# A minibinder for the C2 domain of human tandem C2 domains nuclear protein

Our starting design was a 93-residue minibinder that laid one strand alongside a strand of its target and rested a helix on the neighbouring surface. That target was the C2 domain of human tandem C2 domains nuclear protein.

Target sequence: DFGRLNVKLFYNSSVEQIWITVLQCRDLSWPSSYGDTPTVSIKGILTLPKPVHFKSSAKEGSNAIEFMETFVFAIKLQNLQTVRLVFKIQTQTPRKKTIGECSMSLRTLSTQEMDYSLDI

Starting binder: SIINPEAQELYEKFDVLLEKMKKALKKKGVHFFVVEDPNEDLRDIKTHSERVNWANDAIVDAAKKTVDEKEYEKFKKKYLKLINKLAKLVGLN

Folding the sequences together gives this model.
């Protein structure tokens, strides 16, 4: 385990939007092969037939990184039934590298705000 | 396919308004996206107009929750003016 990614997620059915908030990475364990503090971003992917990609701003790496960014997608609920939400934790400096990945199914997407802690 | 110039002009004004609000939302850490539906035929003017209305209703809600009241009301006023024009145009066919 590299750490955990905390996200907040819900579907607002009255306006047909999924709200995805990337909160923070916690309990990160940096391998000694990483030099000084890299910058880190979270890349998200909704695995639709035409995949939808989004990306957080880059933050200085540490054992806990706070992003607090929200991604809102206007999309019909029926188009999410077979979709996975994939997150890749990526360094941006000194070079772009995926250092972790986690995902969740959106099959049982809640209309209530739900917090998730995903193992990286 | 048949292009309605009046409708196309309105769609372009909606796009400008939408892009301005997306920028305002981004400054507040909210990134807004409209996801394509491959099953919609946007050459049909009713379908296209319904999609524009749907996308703009969605961003109005996001704006209400995100930007300050003065900025929201300014945006909402422009949005309502455009949607009223679109509604009249769709009803003329």
């Amino acid at each position: 385990d590299f750490g955990r990614l905390n996200v907040k997620l819900f579907y607002n059915s009255s306006v047909e939007q999924i709200w995805i908030t990337v909160l923070q990475c916690r309990d990160l364990s940096w391998p000694s092969s990483y030099g000084d503090t890299p910058t880190v971003s979270i890349k998200g992917i909704l695995t639709l037939p035409k995949p939808v990609h989004f990306k957080s701003s880059a933050k200085e790496g540490s054992n806990a990184i706070e992003f607090m960014e929200t991604f809102v997608f206007a999309i019909k609920l029926q188009n999410l039934q077979t979709v996975r939400l994939v997150f890749k934790i990526q360094t941006q400096t000194p070079r772009k590298k995926t250092i972790g990945e986690c995902s969740m199914s959106l099959r049982t997407l809640s209309t209530q705000e739900m917090d998730y802690s995903l193992d990286i | 396919s048949i292009i309605n110039p009046e409708a196309q002009e309105l769609y372009e004004k909606f796009d400008v308004l939408l892009e301005k609000m997306k920028k305002a939302l981004k400054k507040k850490g909210v990134h807004f996206f409209v996801v394509e539906d491959p099953n919609e035929d946007l050459r049909d003017i009713k379908t296209h107009s319904e999609r524009v209305n749907w996308a703009n209703d969605a961003i109005v809600d996001a704006a209400k929750k995100t930007v300050d009241e003065k900025e929201y009301e300014k945006f909402k006023k422009k949005y309502l003016k455009l949607i009223n024009k679109l509604a009249k145009l769709v009803g003329l066919n």

Every structure and outcome here reflects a computational prediction of the interface, and none was measured in a lab.

The binder's Gly29, His31, Phe33 and Val35 made backbone hydrogen bonds along the target's Thr70, Val72 and Ala74. Side chains from this stretch covered a hydrophobic patch that included target Val52, Phe54, Phe71 and Phe73, and binder Glu36 formed a salt bridge with target Lys50. On the binder's second helix, Trp54 lay against target Glu16, Ala74, Ile75 and Lys76, while Ala58, Asp61, Ala62 and Lys65 followed the target's Val15, Gln17 and Trp19.

## F32Q and I59V

The first mutant, F32Q with I59V, was predicted to weaken binding greatly. Binder Phe32, on the strand, had rested on target Val72, whereas Ile59, on the second helix, only grazed target Gln17. The mutant could not be placed reliably on the target. Trading a hydrophobic ring for a polar amide was a plausible cause, but this pair alone could not establish it.

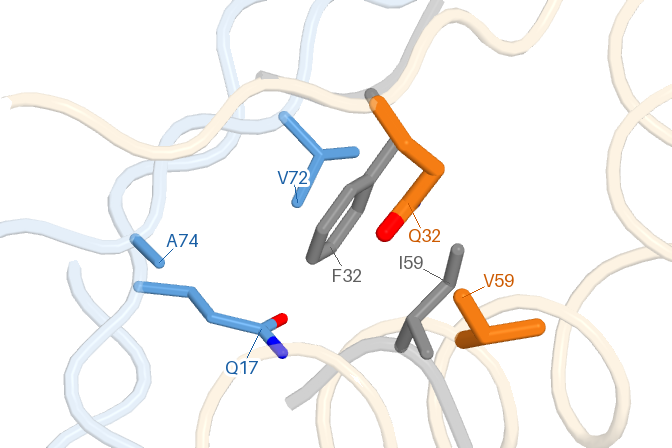
F32Q and I59V, with old side chains in gray, new ones in orange, and target Gln17, Val72 and Ala74 in blue. Each close-up shows one of several predicted models, with close polar atoms joined by dashes; the text counts only contacts that most of the models share.

## E40W and A58Y

With E40W and A58Y, the design scored far below the start. Binder Glu40 had sat in a loop with no lasting target contact, while the backbone of Ala58 hydrogen-bonded to target Gln17. No dependable binding arrangement emerged afterward. Tyrosine may have been too bulky where the helix approached the target, though the new tryptophan could also have contributed.

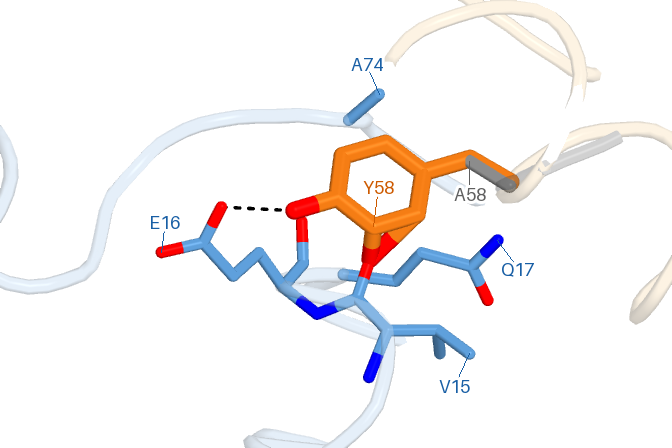
A58Y beside target Val15, Glu16, Gln17 and Ala74.

## A62F

On its own, A62F was computed to be unfavorable. Binder Ala62 had touched target Trp19, and phenylalanine extended that reach to Thr70 and Val72. Elsewhere, binder Phe33 gained contact with target Phe71, and binder Asp37 bonded to target Asn79. However, binder Trp54 lost its hydrogen bond to target Glu16 and its packing against Ala74 and Ile75. The larger ring seemed to gain local contact at the expense of the helix's fit.

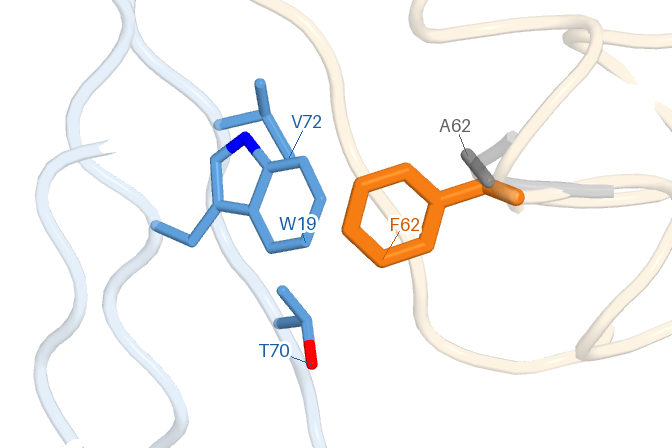
A62F with target Trp19, Thr70 and Val72, the old binder superimposed on the new pose.

## V34F and I59L

The modelled interface deteriorated with V34F and I59L. Before and after, binder position 34 merely brushed target Ala74, as position 59 did target Gln17. The added bulk on the strand brought no new packing, and the contacts did not explain the decline.

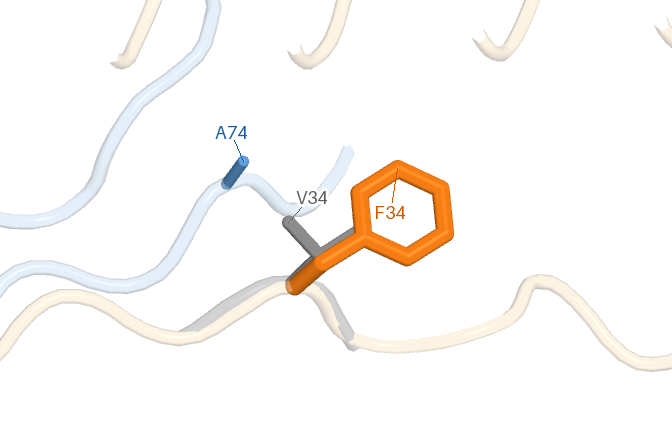
V34F next to target Ala74.

## V30Q

The single substitution V30Q was predicted to be very harmful. Binder Val30 had made only glancing contact with target Thr70 and Val72, and glutamine kept just the former. The binder also shifted: its Phe33 exchanged target Phe54 for Phe71, its Ala58 lost the bond to target Gln17, and its Asp61 left target Val15. Valine favors strand geometry, so it may have been supporting the binder's own shape.

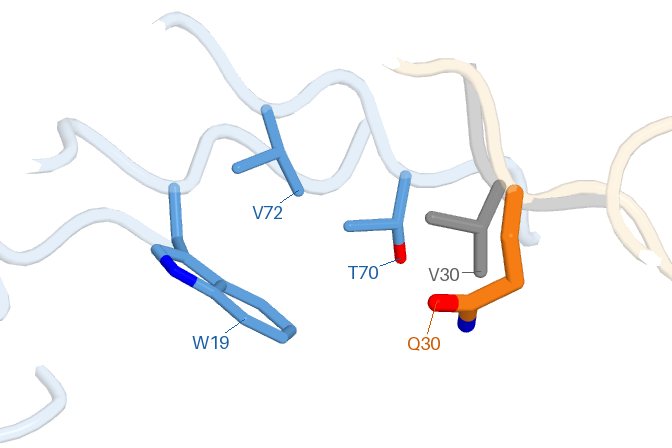
V30Q near target Trp19, Thr70 and Val72.

## I59V

Taken alone, I59V was predicted to be harmless, scoring about level with the starting design, which remained the current lead. Valine skimmed target Gln17 just as isoleucine had. That pointed to F32Q as the likely source of the damage in the first mutant.

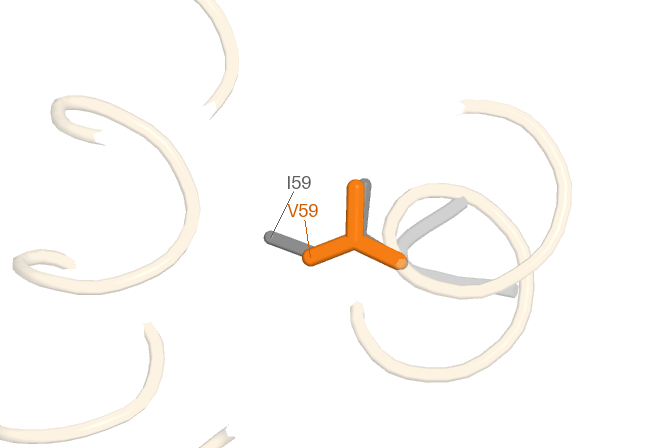
I59V, with no target residue near enough to draw.

## V34S and E40W

Pairing V34S with E40W was computed to be strongly unfavorable. Binder Val34 had scarcely reached target Ala74, and Glu40 had no stable partner on the target, yet the mutant yielded no trustworthy complex. Serine may have destabilized the strand. However, E40W had also accompanied A58Y in a similar result, so the blame could not be assigned.

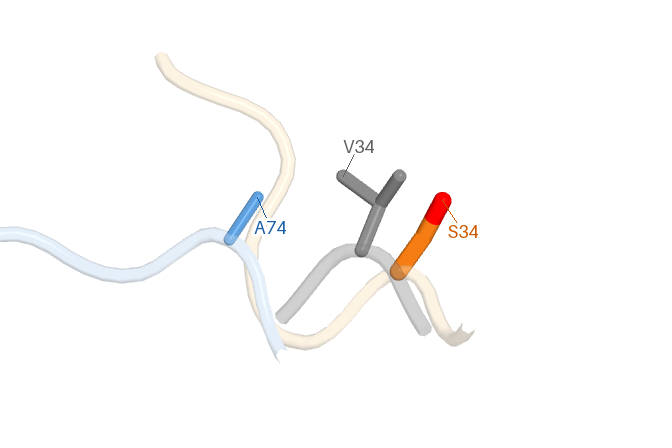
V34S alongside target Ala74.

## E40A and A62E

The mutant carrying E40A and A62E scored far below the current lead. Binder position 40 still made no persistent target contact. Glu62 lay against target Trp19 as alanine had, but binder Lys65 lost its contact with that ring. A carboxylate may have suited this aromatic surface poorly or drawn the lysine away, although its effect was not separated from that of E40A.

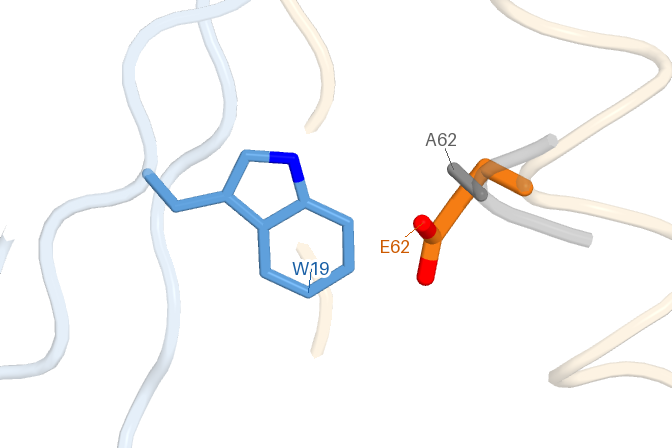
A62E beside target Trp19.

## E50K

E50K was predicted to strengthen binding. Neither glutamate nor lysine at this position on the binder's second helix touched the target consistently. Elsewhere, binder Asp61 gained a hydrogen bond to target Asn12, and binder Phe33 lost contact with target Phe54. The charge reversal may have acted indirectly, through longer-range electrostatics or the seating of the helix. This mutant became the current lead, and E50K was carried forward.

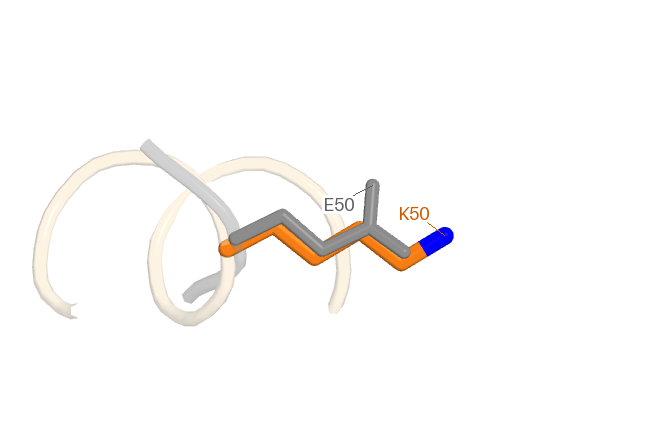
E50K on the binder, with no target residue close enough to show.

## F33Y and W54F

Together, F33Y and W54F made the modelled interface deteriorate sharply. Binder Tyr33 kept its backbone bonds and its contact with target Phe73, and also reached target Phe54. The binder's new Phe54 still lay against target Glu16, Ala74 and Ile75 but, lacking tryptophan's ring NH, lost the hydrogen bond to Glu16. Binder Asp61 also lost its bond to target Asn12. Those losses could have mattered, as could placing a hydroxyl in a hydrophobic patch.

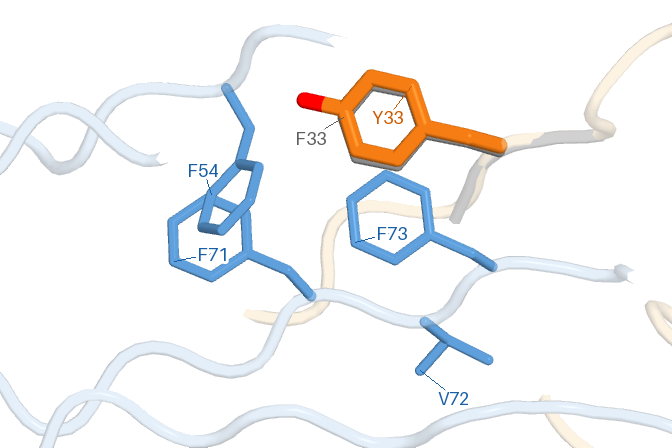
F33Y among target Phe54, Phe71, Val72 and Phe73.

## V30A

A large loss of binding was predicted for V30A. Binder Val30 had only lightly touched target Thr70 and Val72, but with alanine the model could not settle on a placement. Both a longer polar residue and a smaller nonpolar one had now fared badly here, suggesting that valine's branched, hydrophobic shape helped hold the strand in position.

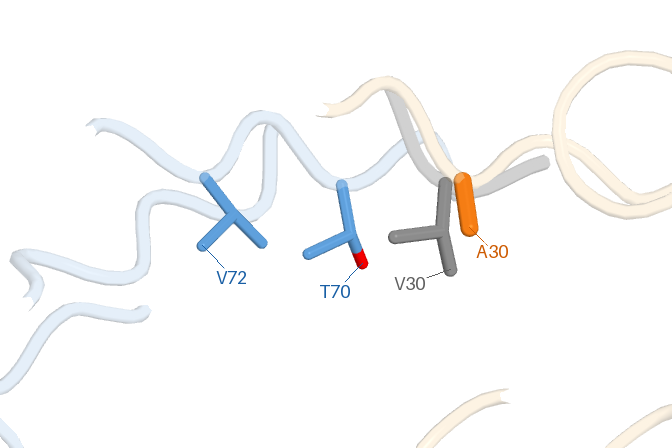
V30A near target Thr70 and Val72.

## W54Y and K65E

The combination of W54Y and K65E was computed to be highly unfavorable. Binder Trp54 had bonded to target Glu16 and covered Ala74 and Ile75, whereas tyrosine only grazed target Val15. Binder Glu65 gave up lysine's contact with target Trp19. Although binder His31 gained a hydrogen bond to target Glu69, Asp61 lost its bond to target Asn12. The helix appeared to have loosened at both substituted sites.

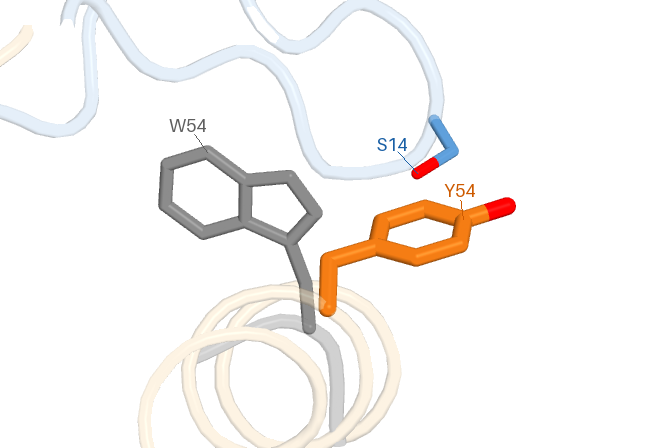
W54Y with target Ser14, the old binder overlaid on the new pose.

## H31I and A62M

H31I with A62M scored far below the current lead. Binder Ile31 retained contact with target Phe71 and the backbone bond to Val72, but lost the one to Thr70. Binder Met62 reached target Val72 as well as Trp19. The binder's strand gained packing elsewhere, while its Asp61 lost the bond to target Asn12. Disturbed strand pairing or crowding at position 62 may have outweighed the added hydrophobic contact.

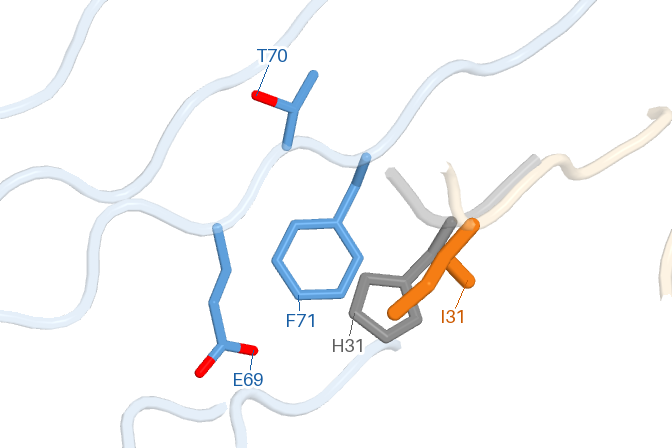
H31I beside target Glu69, Thr70 and Phe71.

## F33V and E36R

Introducing F33V and E36R was predicted to be severely harmful. In the current lead, binder Phe33 had lain against target Phe73 and paired with the backbone of Val72 and Ala74, while binder Glu36 no longer held a steady contact. The mutant had no convincing position on the target. Loss of the ring was one likely cause, and repulsion between the arginine and target Lys50 was another possibility.

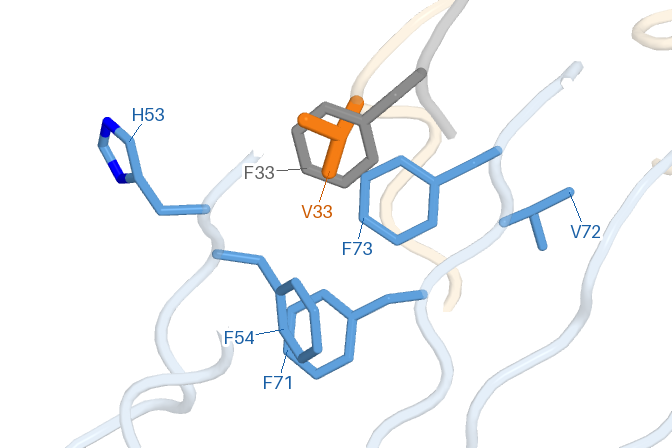
F33V with target His53, Phe54, Phe71, Val72 and Phe73.

## H48R and A58S

With H48R and A58S, the modelled interface improved. Binder Ser58 kept the backbone hydrogen bond to target Gln17 and added a side-chain bond to the same residue, although binder Asp61 lost its bond to target Asn12. Binder position 48 had no regular target contact before or after. A small hydroxyl meeting a nearby amide was an appealing explanation, but neither substitution was tested alone. Both joined E50K in the current lead.

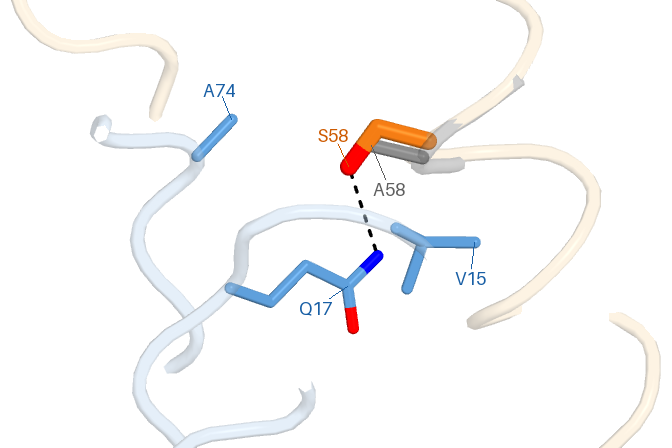
A58S near target Val15, Gln17 and Ala74.

## F33L

By itself, F33L was predicted to weaken binding substantially. In the current lead, binder Phe33 nestled among target Phe54, Phe71 and Phe73. Leucine reached only Phe73, and it kept the backbone bond to target Val72 while losing that to Ala74. Hydrophobicity alone was apparently insufficient: a broad, flat ring seemed to span the aromatic patch and help keep the strands paired.

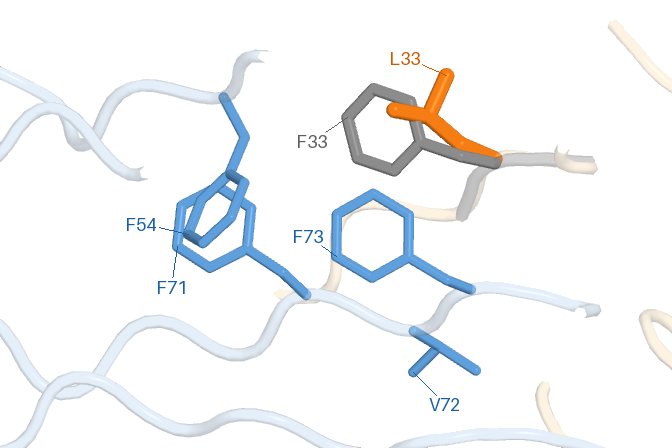
F33L among target Phe54, Phe71, Val72 and Phe73.

## S49T and A87K

The mutant with S49T and A87K scored above the current lead. Neither binder position, 49 on the second helix or 87 on the third, engaged the target steadily before or after. Binder Asp61 regained its hydrogen bond to target Asn12, but the contacts did not reveal how either substitution helped. Both were kept.

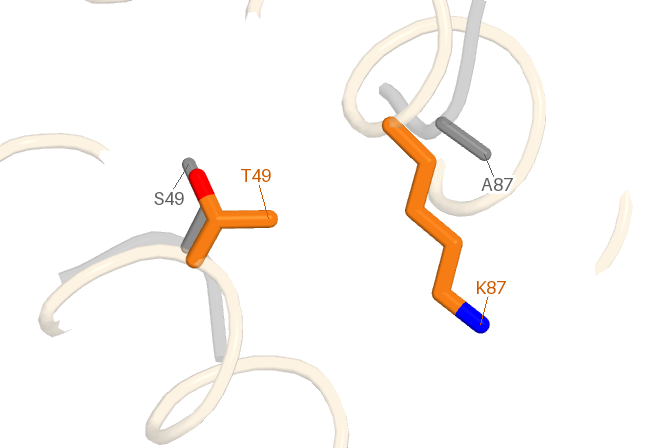
S49T and A87K, with no target residue within drawing distance.

## H48R, S49T, E50K, A58S and A87K together

The best design overall carried H48R, S49T, E50K, A58S and A87K. It scored far above the start, and its interface was predicted with confidence.

Final binder: SIINPEAQELYEKFDVLLEKMKKALKKKGVHFFVVEDPNEDLRDIKTRTKRVNWANDSIVDAAKKTVDEKEYEKFKKKYLKLINKLKKLVGLN

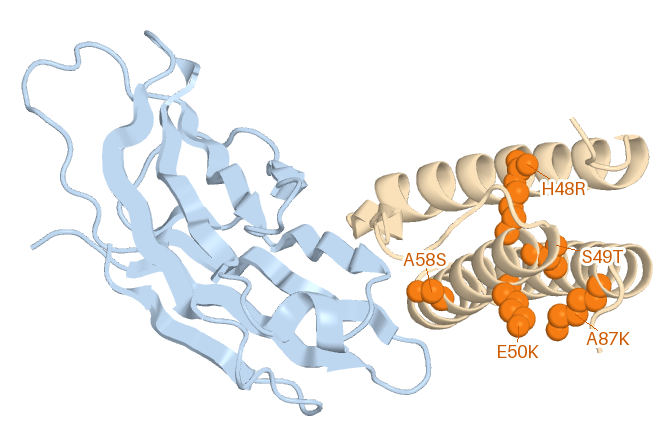
The whole final complex, with the target in pale blue, the binder in pale orange, and side chains that differ from the start as orange spheres.

So what did this target want from a binder? The predictions favored a strand paired with target Thr70, Val72 and Ala74 through the backbone of binder Gly29, His31, Phe33 and Val35. On that strand, they preferred phenylalanine at 33 for the target's aromatic patch, valine at 30 despite its slight contact, and probably phenylalanine at 32 over target Val72. The best design also kept hydrophobic Val34 on target Ala74, Val35 against target Val52, Phe73 and Ile75, and acidic Glu36 opposite target Lys50.

On the binder's helix, the favored arrangement had Trp54 supplying both a broad surface and a hydrogen bond to target Glu16. Small, polar Ser58 met target Gln17, Asp61 bonded to target Asn12, and compact Ala62 and long Lys65 lay against target Trp19. Each improvement also introduced a basic residue outside the direct contacts, though only E50K was tested alone.

The predictions argued against replacing binder Val30, reducing Phe33 to an aliphatic side chain, or enlarging Ala62. Less certainly, because these came in pairs, they disfavored a polar residue at 32, a smaller ring at 54 and a bulky one at 58. Extra packing did not pay when it came with disturbed strand pairing or a less well seated Trp54.